# Reading the interface of a nanobody against Fra a 1.07

The starting design is a nanobody modelled against the major strawberry allergen Fra a 1.07, straddling an acidic loop and a neighbouring helix.

Starting nanobody: EVQLVESGGGVVQPGGSLRLSCAASGFYFVFYRMSWVRQAPGKGPEWVSSISSDGGTTLYADSVKGRFTISRDNSKNTLYLQMNSLRPEDTALYYCARDVRRRGRFYFDVSSQGTLVTVSS

Target: MGVFTYETEFTSVIPPPRLYKAFVLDTDNLIPKIAPQAVKSTELVQGDGGVGTIKKIHLGEGSEYSYVKHQIDGLDKDNFVYNYSIIEGDAIGDKVEKISYEIKLVASPSGGSIIKSTSHYHCKGEVEIKEEHVKAGKERAAGLFKIIENYLLGNPDAYN

Modelled complex:
């Protein structure tokens, strides 16, 4: 029953309001369009997109796993906060019960965003979380933010 | 352009070891399951091993279990195969492949050219 906490940051040249609209508010339409290798589609299992919503995310063509379920834990559009949990799916392994994320976008002094991410691995029993699993999650997130950034740079009218 | 370029093949005596590498470019490697495949002289392709995009799930053909280890480094866009306790029957052209899932099945949509591994005294 241990909870293991990890912090990381990503950076983007896209300012927080525009990045938040793309990554958080319209993520279910955008990500399957620009990153089908990561996400094939998303459907709402419960809720309307607000806090408490449960999404079934069908993973993309490169993934060995078929789906994950996300629960939205918090949204704060004014402060660019997005909290969610991965509550189901083989990708989290048999030793982890859920992974919760707290994400905040902060303006960078250089004009883009700093994406602050805190993850909490809720492990079953007395198990040791593998550092490679945490690293893999960070690498996947970095790849996704890069795809979003490239799309926004190539589509200057999107999500203004 | 999607490219897979392997290296590390060669001649080794029975019981020896080799490590194969496969460098990926032109696509977002972190999102893809990857495989190693081999083809012995005069035979058809044989699946050897696969690794999930996050590295958390590995699968092996029965003929190599316990001797071969697949791994990946997503920060270097590189796939690896550590081959230990090599036998003459492991002699083959080894190539890496990118897996894609379409309609519930995995296909190899890009493959490297291959590197020859010869196990002989």

Numbering is sequential along each chain, not by antibody convention. Binder Y28, V30 and F31 lie along the helix between target E139 and N150. Binder Y32, R33, S52, D54, T57, V100, R101 and F106 surround the loop from target E61 to Y65.

All structures and outcomes here are computed, with changes in binding judged from each predicted interface rather than measured. Each mutant is made from the best design so far, called the reference, and compared with it. Swaps are always in the binder.

## S53->D

S53 only grazes target G62. What happens with aspartate here?

Prediction: The mutant ranks better and becomes the reference. D53 hydrogen-bonds to the backbone of target E64, which may secure the loop, although binder R33 loses its packing against that glutamate.

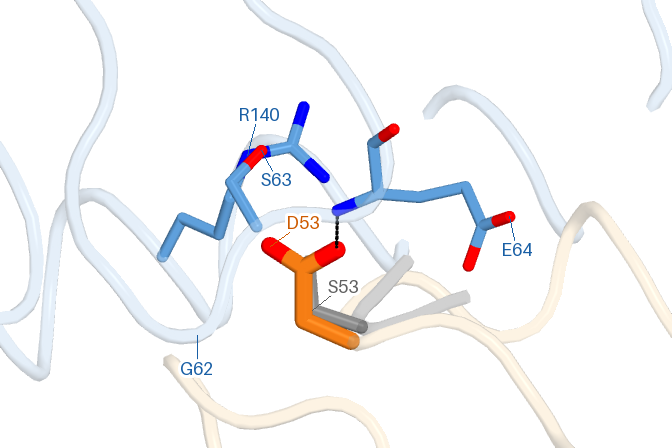
S53->D is shown with the old side chain gray, the new one orange, and target G62, S63, E64 and R140 blue. The close-ups each come from a single predicted structure, whose polar contacts are dashed; only those that persist from model to model count as bonds in the text.

## R33->H

R33 forms a salt bridge with target E64 and a backbone-to-backbone hydrogen bond with target G62. How does histidine compare?

Prediction: Predicted affinity is far lower, so R33 stays. The nanobody cannot be placed reliably. Histidine, shorter and mostly neutral, is probably a poor partner for the glutamate.

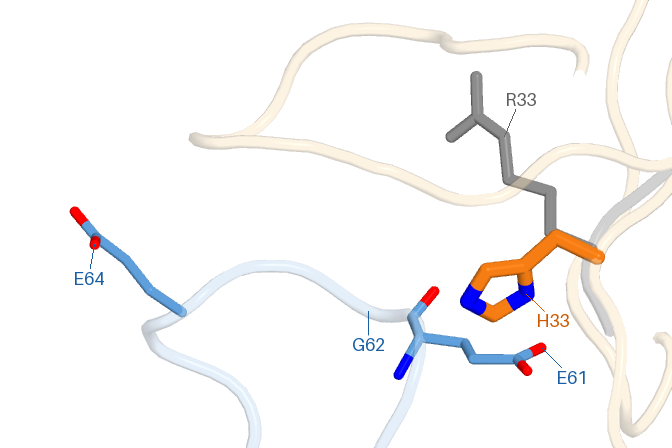
R33->H appears beside target E61, G62 and E64.

## D99->N

D99 brushes target E61 and G62. Does removing its charge matter?

Prediction: The swap is predicted to be tolerated, ranking about the same, and the reference keeps D99. Asparagine makes equally marginal contact, suggesting that this charge matters little.

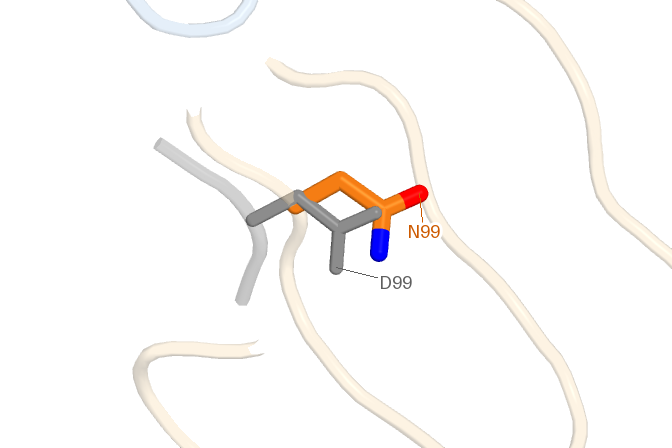
D99->N is shown with no target residue close enough to draw.

## Y32->S

Y32 rests against target Q37, E61 and G62 and hydrogen-bonds to that glutamate. What follows from a smaller hydroxyl side chain?

Prediction: The mutant ranks far worse and is dropped. S32 makes no lasting contact, the nanobody shifts, and binder R33 loses its salt bridge to target E64. The ring likely helps seat the binder.

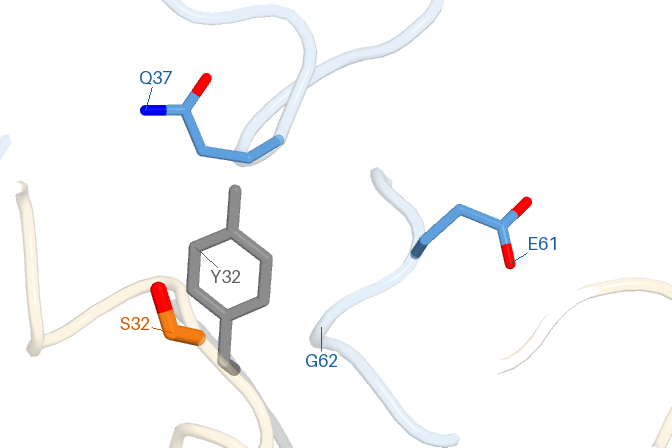
Y32->S is drawn with target Q37, E61 and G62.

## V100->Y

V100 leans on target E61. How does a large aromatic fare here?

Prediction: Predicted affinity is lower, and V100 remains. Y100 still touches target E61, but binder Y32 loses both its packing and its hydrogen bond there. The added ring may crowd out the existing one.

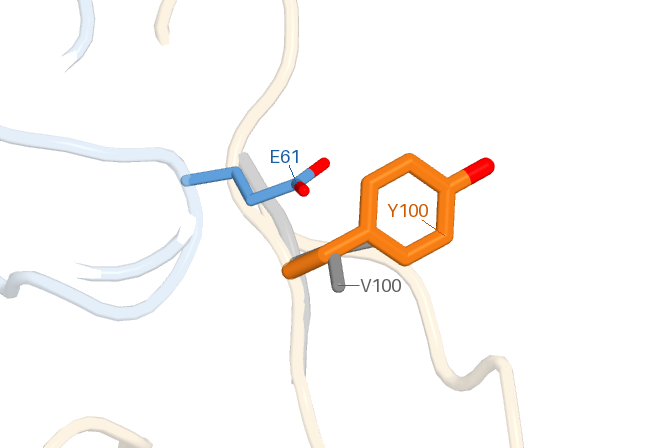
V100->Y appears next to target E61.

## R101->E

R101 hydrogen-bonds to the backbone of target E61, S63 and Y65. What does reversing its charge do?

Prediction: The swap is predicted to be severely damaging and is discarded. E101 keeps the bond to target E61 and gains a salt bridge to target K40, but loses the other two bonds. Glutamate cannot donate hydrogen bonds to backbone carbonyls as arginine can, which probably outweighs the new charge pair.

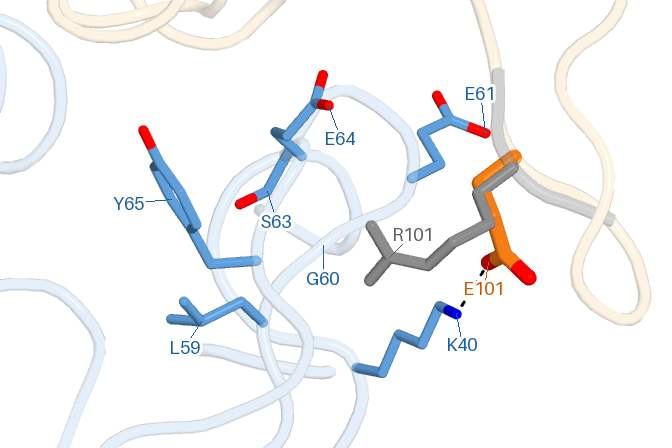
R101->E is shown among target K40, E61, S63 and Y65.

## T57->D

T57 touches target E64 and hydrogen-bonds to target Y65. How does an acid compare?

Prediction: This mutant ranks worse, leaving the reference unchanged. The hydrogen bond survives, but binder D57 and D54 both sit near target D90, so repulsion is a plausible cause.

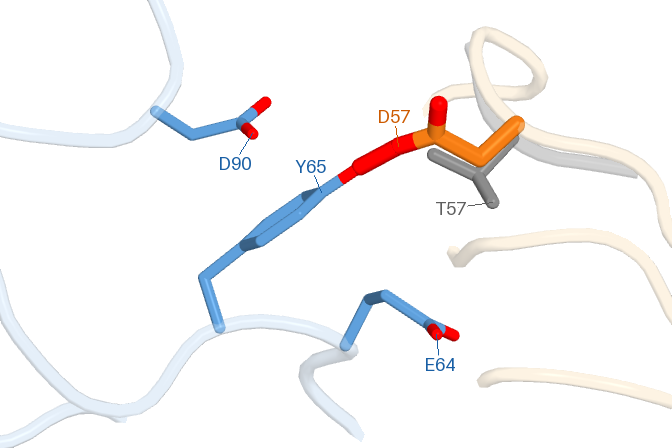
T57->D is drawn with target E64, Y65 and D90.

## F31->H, Y32->H and T57->H

F31 nestles among target Q37, A38, G143, L144 and I147. Y32 meets target Q37, E61 and G62, while T57 meets target E64 and Y65. What if all three become histidine?

Prediction: Predicted affinity is much lower, and none of the swaps is kept. No dependable binding arrangement emerges. Replacing two large aromatics with smaller polar rings may be responsible, but the three effects cannot be separated.

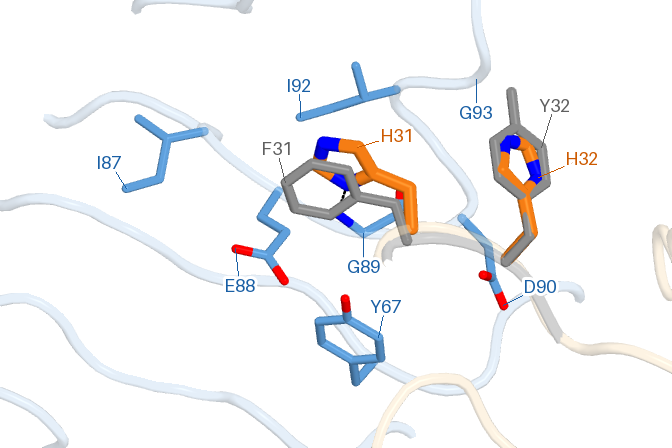
F31->H and Y32->H are shown with the old binder laid onto the new pose, near target Y67, I87, E88, D90 and I92.

## R33->S

R33 bonds to the backbone of target G62 and pairs with target E64. What does serine do in its place?

Prediction: The mutant ranks worse, so arginine is retained. S33 preserves the backbone bond and adds another hydrogen bond to target G62, which apparently cannot repay the missing salt bridge.

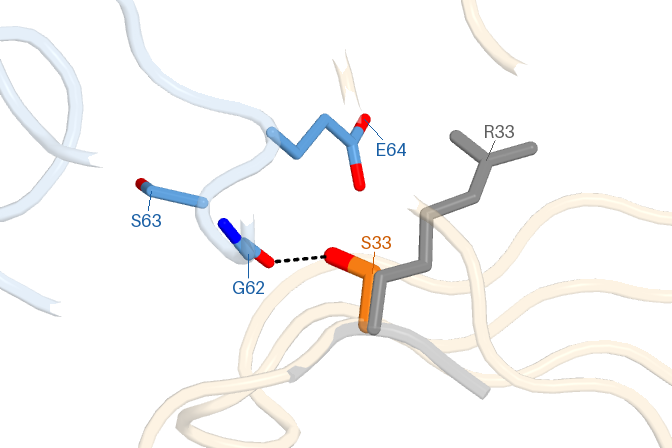
R33->S appears with target G62, S63 and E64.

## D54->S

D54 lies against target Y65. What comes of making it small and neutral?

Prediction: The swap is predicted to be damaging, and D54 stays. S54 hydrogen-bonds to target E64 instead, while binder Y32 loses its hold on target E61 and G62. That rearrangement may cost more than the new bonds supply.

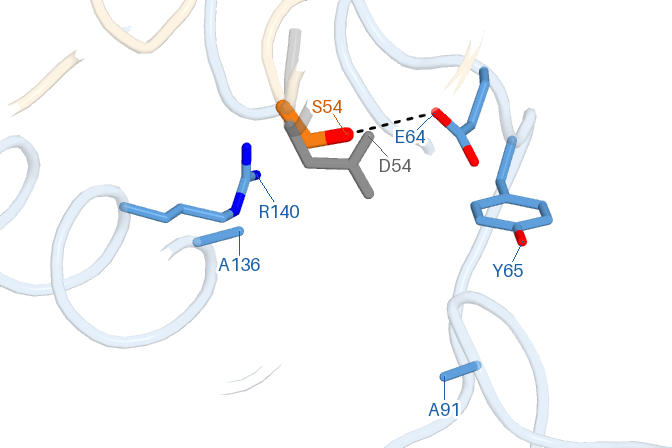
D54->S is shown near target E64, Y65, A91, A136 and R140.

## Y28->M, Y32->K and D54->L

Y28 touches target I147 and hydrogen-bonds to target N150. Y32 contacts target Q37, E61 and G62, and D54 contacts target Y65. How do methionine, lysine and leucine fare together?

Prediction: The combination ranks far worse and is set aside. Its placement is too uncertain to read contacts from. Losing the Y32 ring is a suspect, given the serine result, but any of the swaps could contribute.

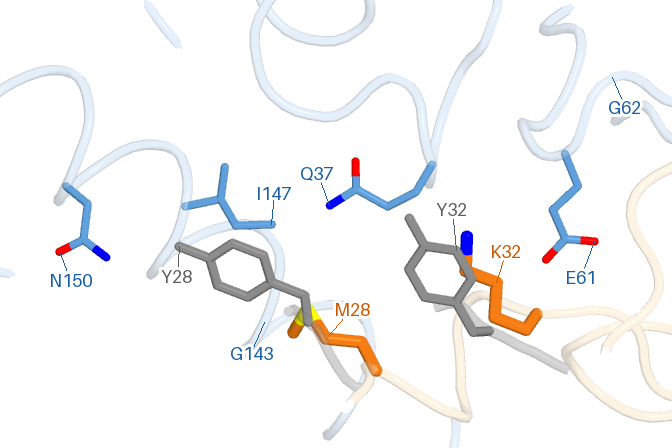
Y32->K and Y28->M are drawn with target Q37, E61, G62, G143, I147 and N150.

## G56->L

G56 has no consistent contact with the target. What happens when it gains a leucine side chain?

Prediction: Predicted affinity is slightly higher, and L56 joins D53 in the reference. Leucine reaches target E132, H133 and A136, probably burying a little more helix surface.

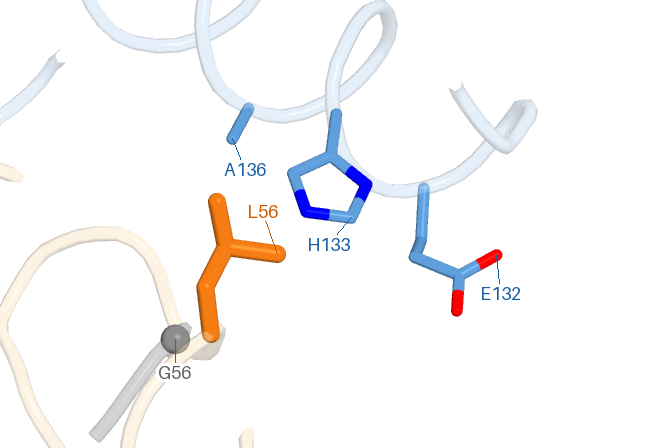
G56->L appears beside target E132, H133 and A136.

## V30->L, T57->I and F106->W

In this reference, V30 contacts target E139, T57 only skims target E64 and Y65, and F106 rests on target S63. What do three larger hydrophobic side chains bring?

Prediction: The set is predicted to be advantageous and is carried forward. L30 still meets target E139, I57 settles against target E64 and Y65, and W106 covers target G62, S63 and E64. Binder Y28 gains contact with target Q37, while binder Y32 lets go of target E61. Broader loop coverage may explain the gain, though no single swap can be credited.

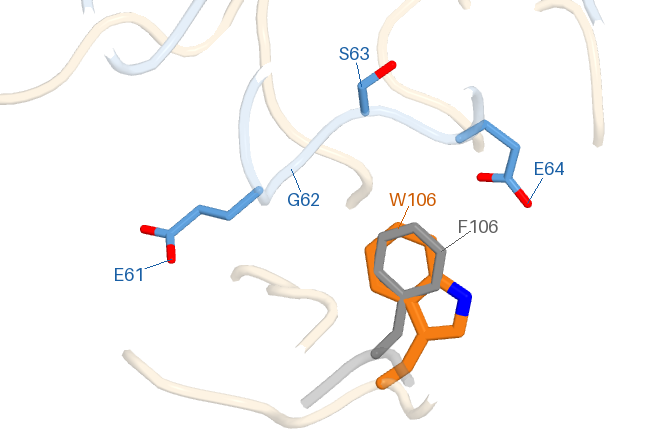
F106->W is shown with target E61, G62, S63 and E64.

## D99->Y

D99 remains at the fringe of target E61 and G62. Does added bulk make a difference?

Prediction: The mutant ranks worse and is not adopted. Y99 gains no real contact, and binder L30 leaves target E139, although binder Y32 regains target E61. These mixed changes do not clearly explain the result.

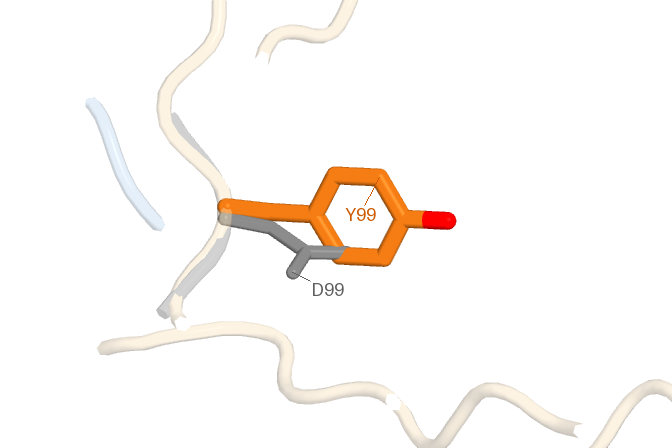
D99->Y is drawn without target residues, none being near enough.

## I57->M

I57 sits against target E64 and Y65. How does an unbranched, flexible side chain compare?

Prediction: Predicted affinity is essentially unchanged, and the reference keeps I57. Methionine covers the same residues, suggesting that exact shape matters little. Binder D53 loses its hydrogen bond to the backbone of target E64, so that bond seems dispensable here.

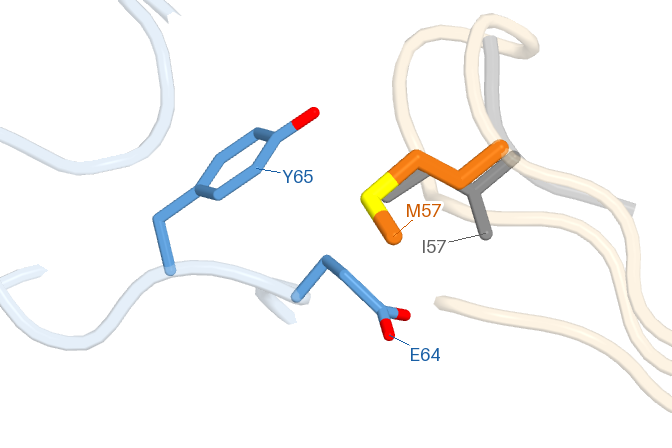
I57->M appears next to target E64 and Y65.

## D53->R, R102->M and W106->H

D53 bonds to the backbone of target E64, R102 forms a salt bridge with target E61, and W106 spans target G62 to E64. What results from changing two charges and shrinking the ring?

Prediction: Predicted affinity is far lower, so the reference stands. M102 and H106 make no sustained contact, while R53 touches the loop but approaches positively charged target R140. Lost contacts and repulsion could both contribute, in unknown shares.

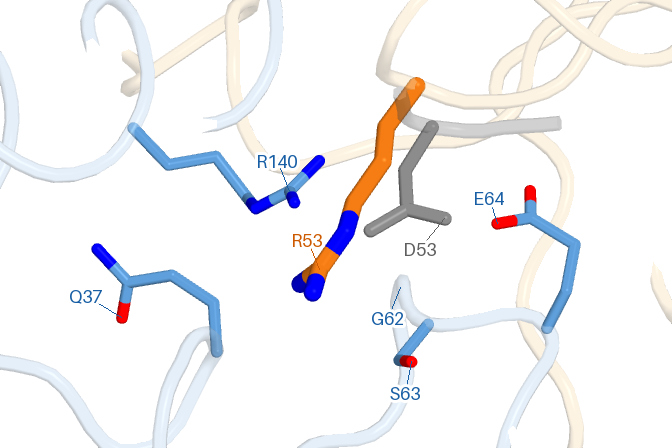
D53->R is shown with target Q37, G62, S63, E64 and R140.

## The final design and what the target wants

The best design carries V30->L, S53->D, G56->L, T57->I and F106->W. It ranks far better than the start, and its interface is predicted with confidence.

Final nanobody: EVQLVESGGGVVQPGGSLRLSCAASGFYFLFYRMSWVRQAPGKGPEWVSSISDDGLITLYADSVKGRFTISRDNSKNTLYLQMNSLRPEDTALYYCARDVRRRGRWYFDVSSQGTLVTVSS

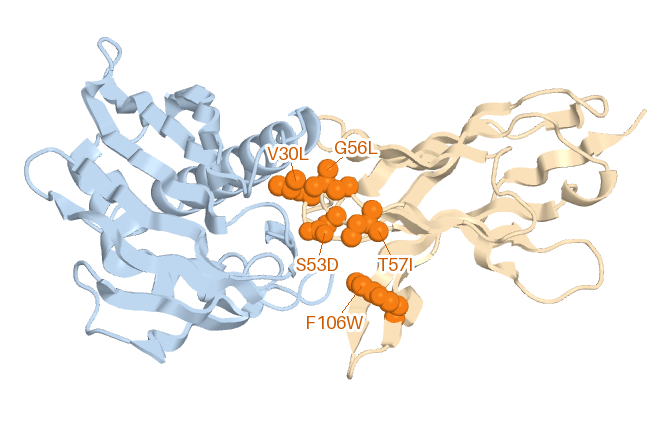
The whole final complex shows the target in pale blue, the binder in pale orange, and side chains that differ from the start as orange spheres.

The predictions favor gripping the target's acidic loop with arginines: binder R33 for a salt bridge to target E64, and binder R101 for hydrogen bonds to the loop backbone. They also favor an aromatic ring at binder position 32, a compact valine at 100 and aspartates at 53 and 54.

Around that core, the favored side chains are hydrophobic. Binder L56 adds a little on the helix, isoleucine and methionine serve equally at 57, and W106 covers the loop. Binder Y28, L30 and F31 supply further helix contacts, though these three, like position 106, are never tested alone.

The predictions argue against replacing binder R33 or R101, shrinking Y32, adding tyrosine at 99 or 100, or placing an acid at 57 near target D90. A new hydrogen bond or salt bridge is worth judging against the contacts it displaces.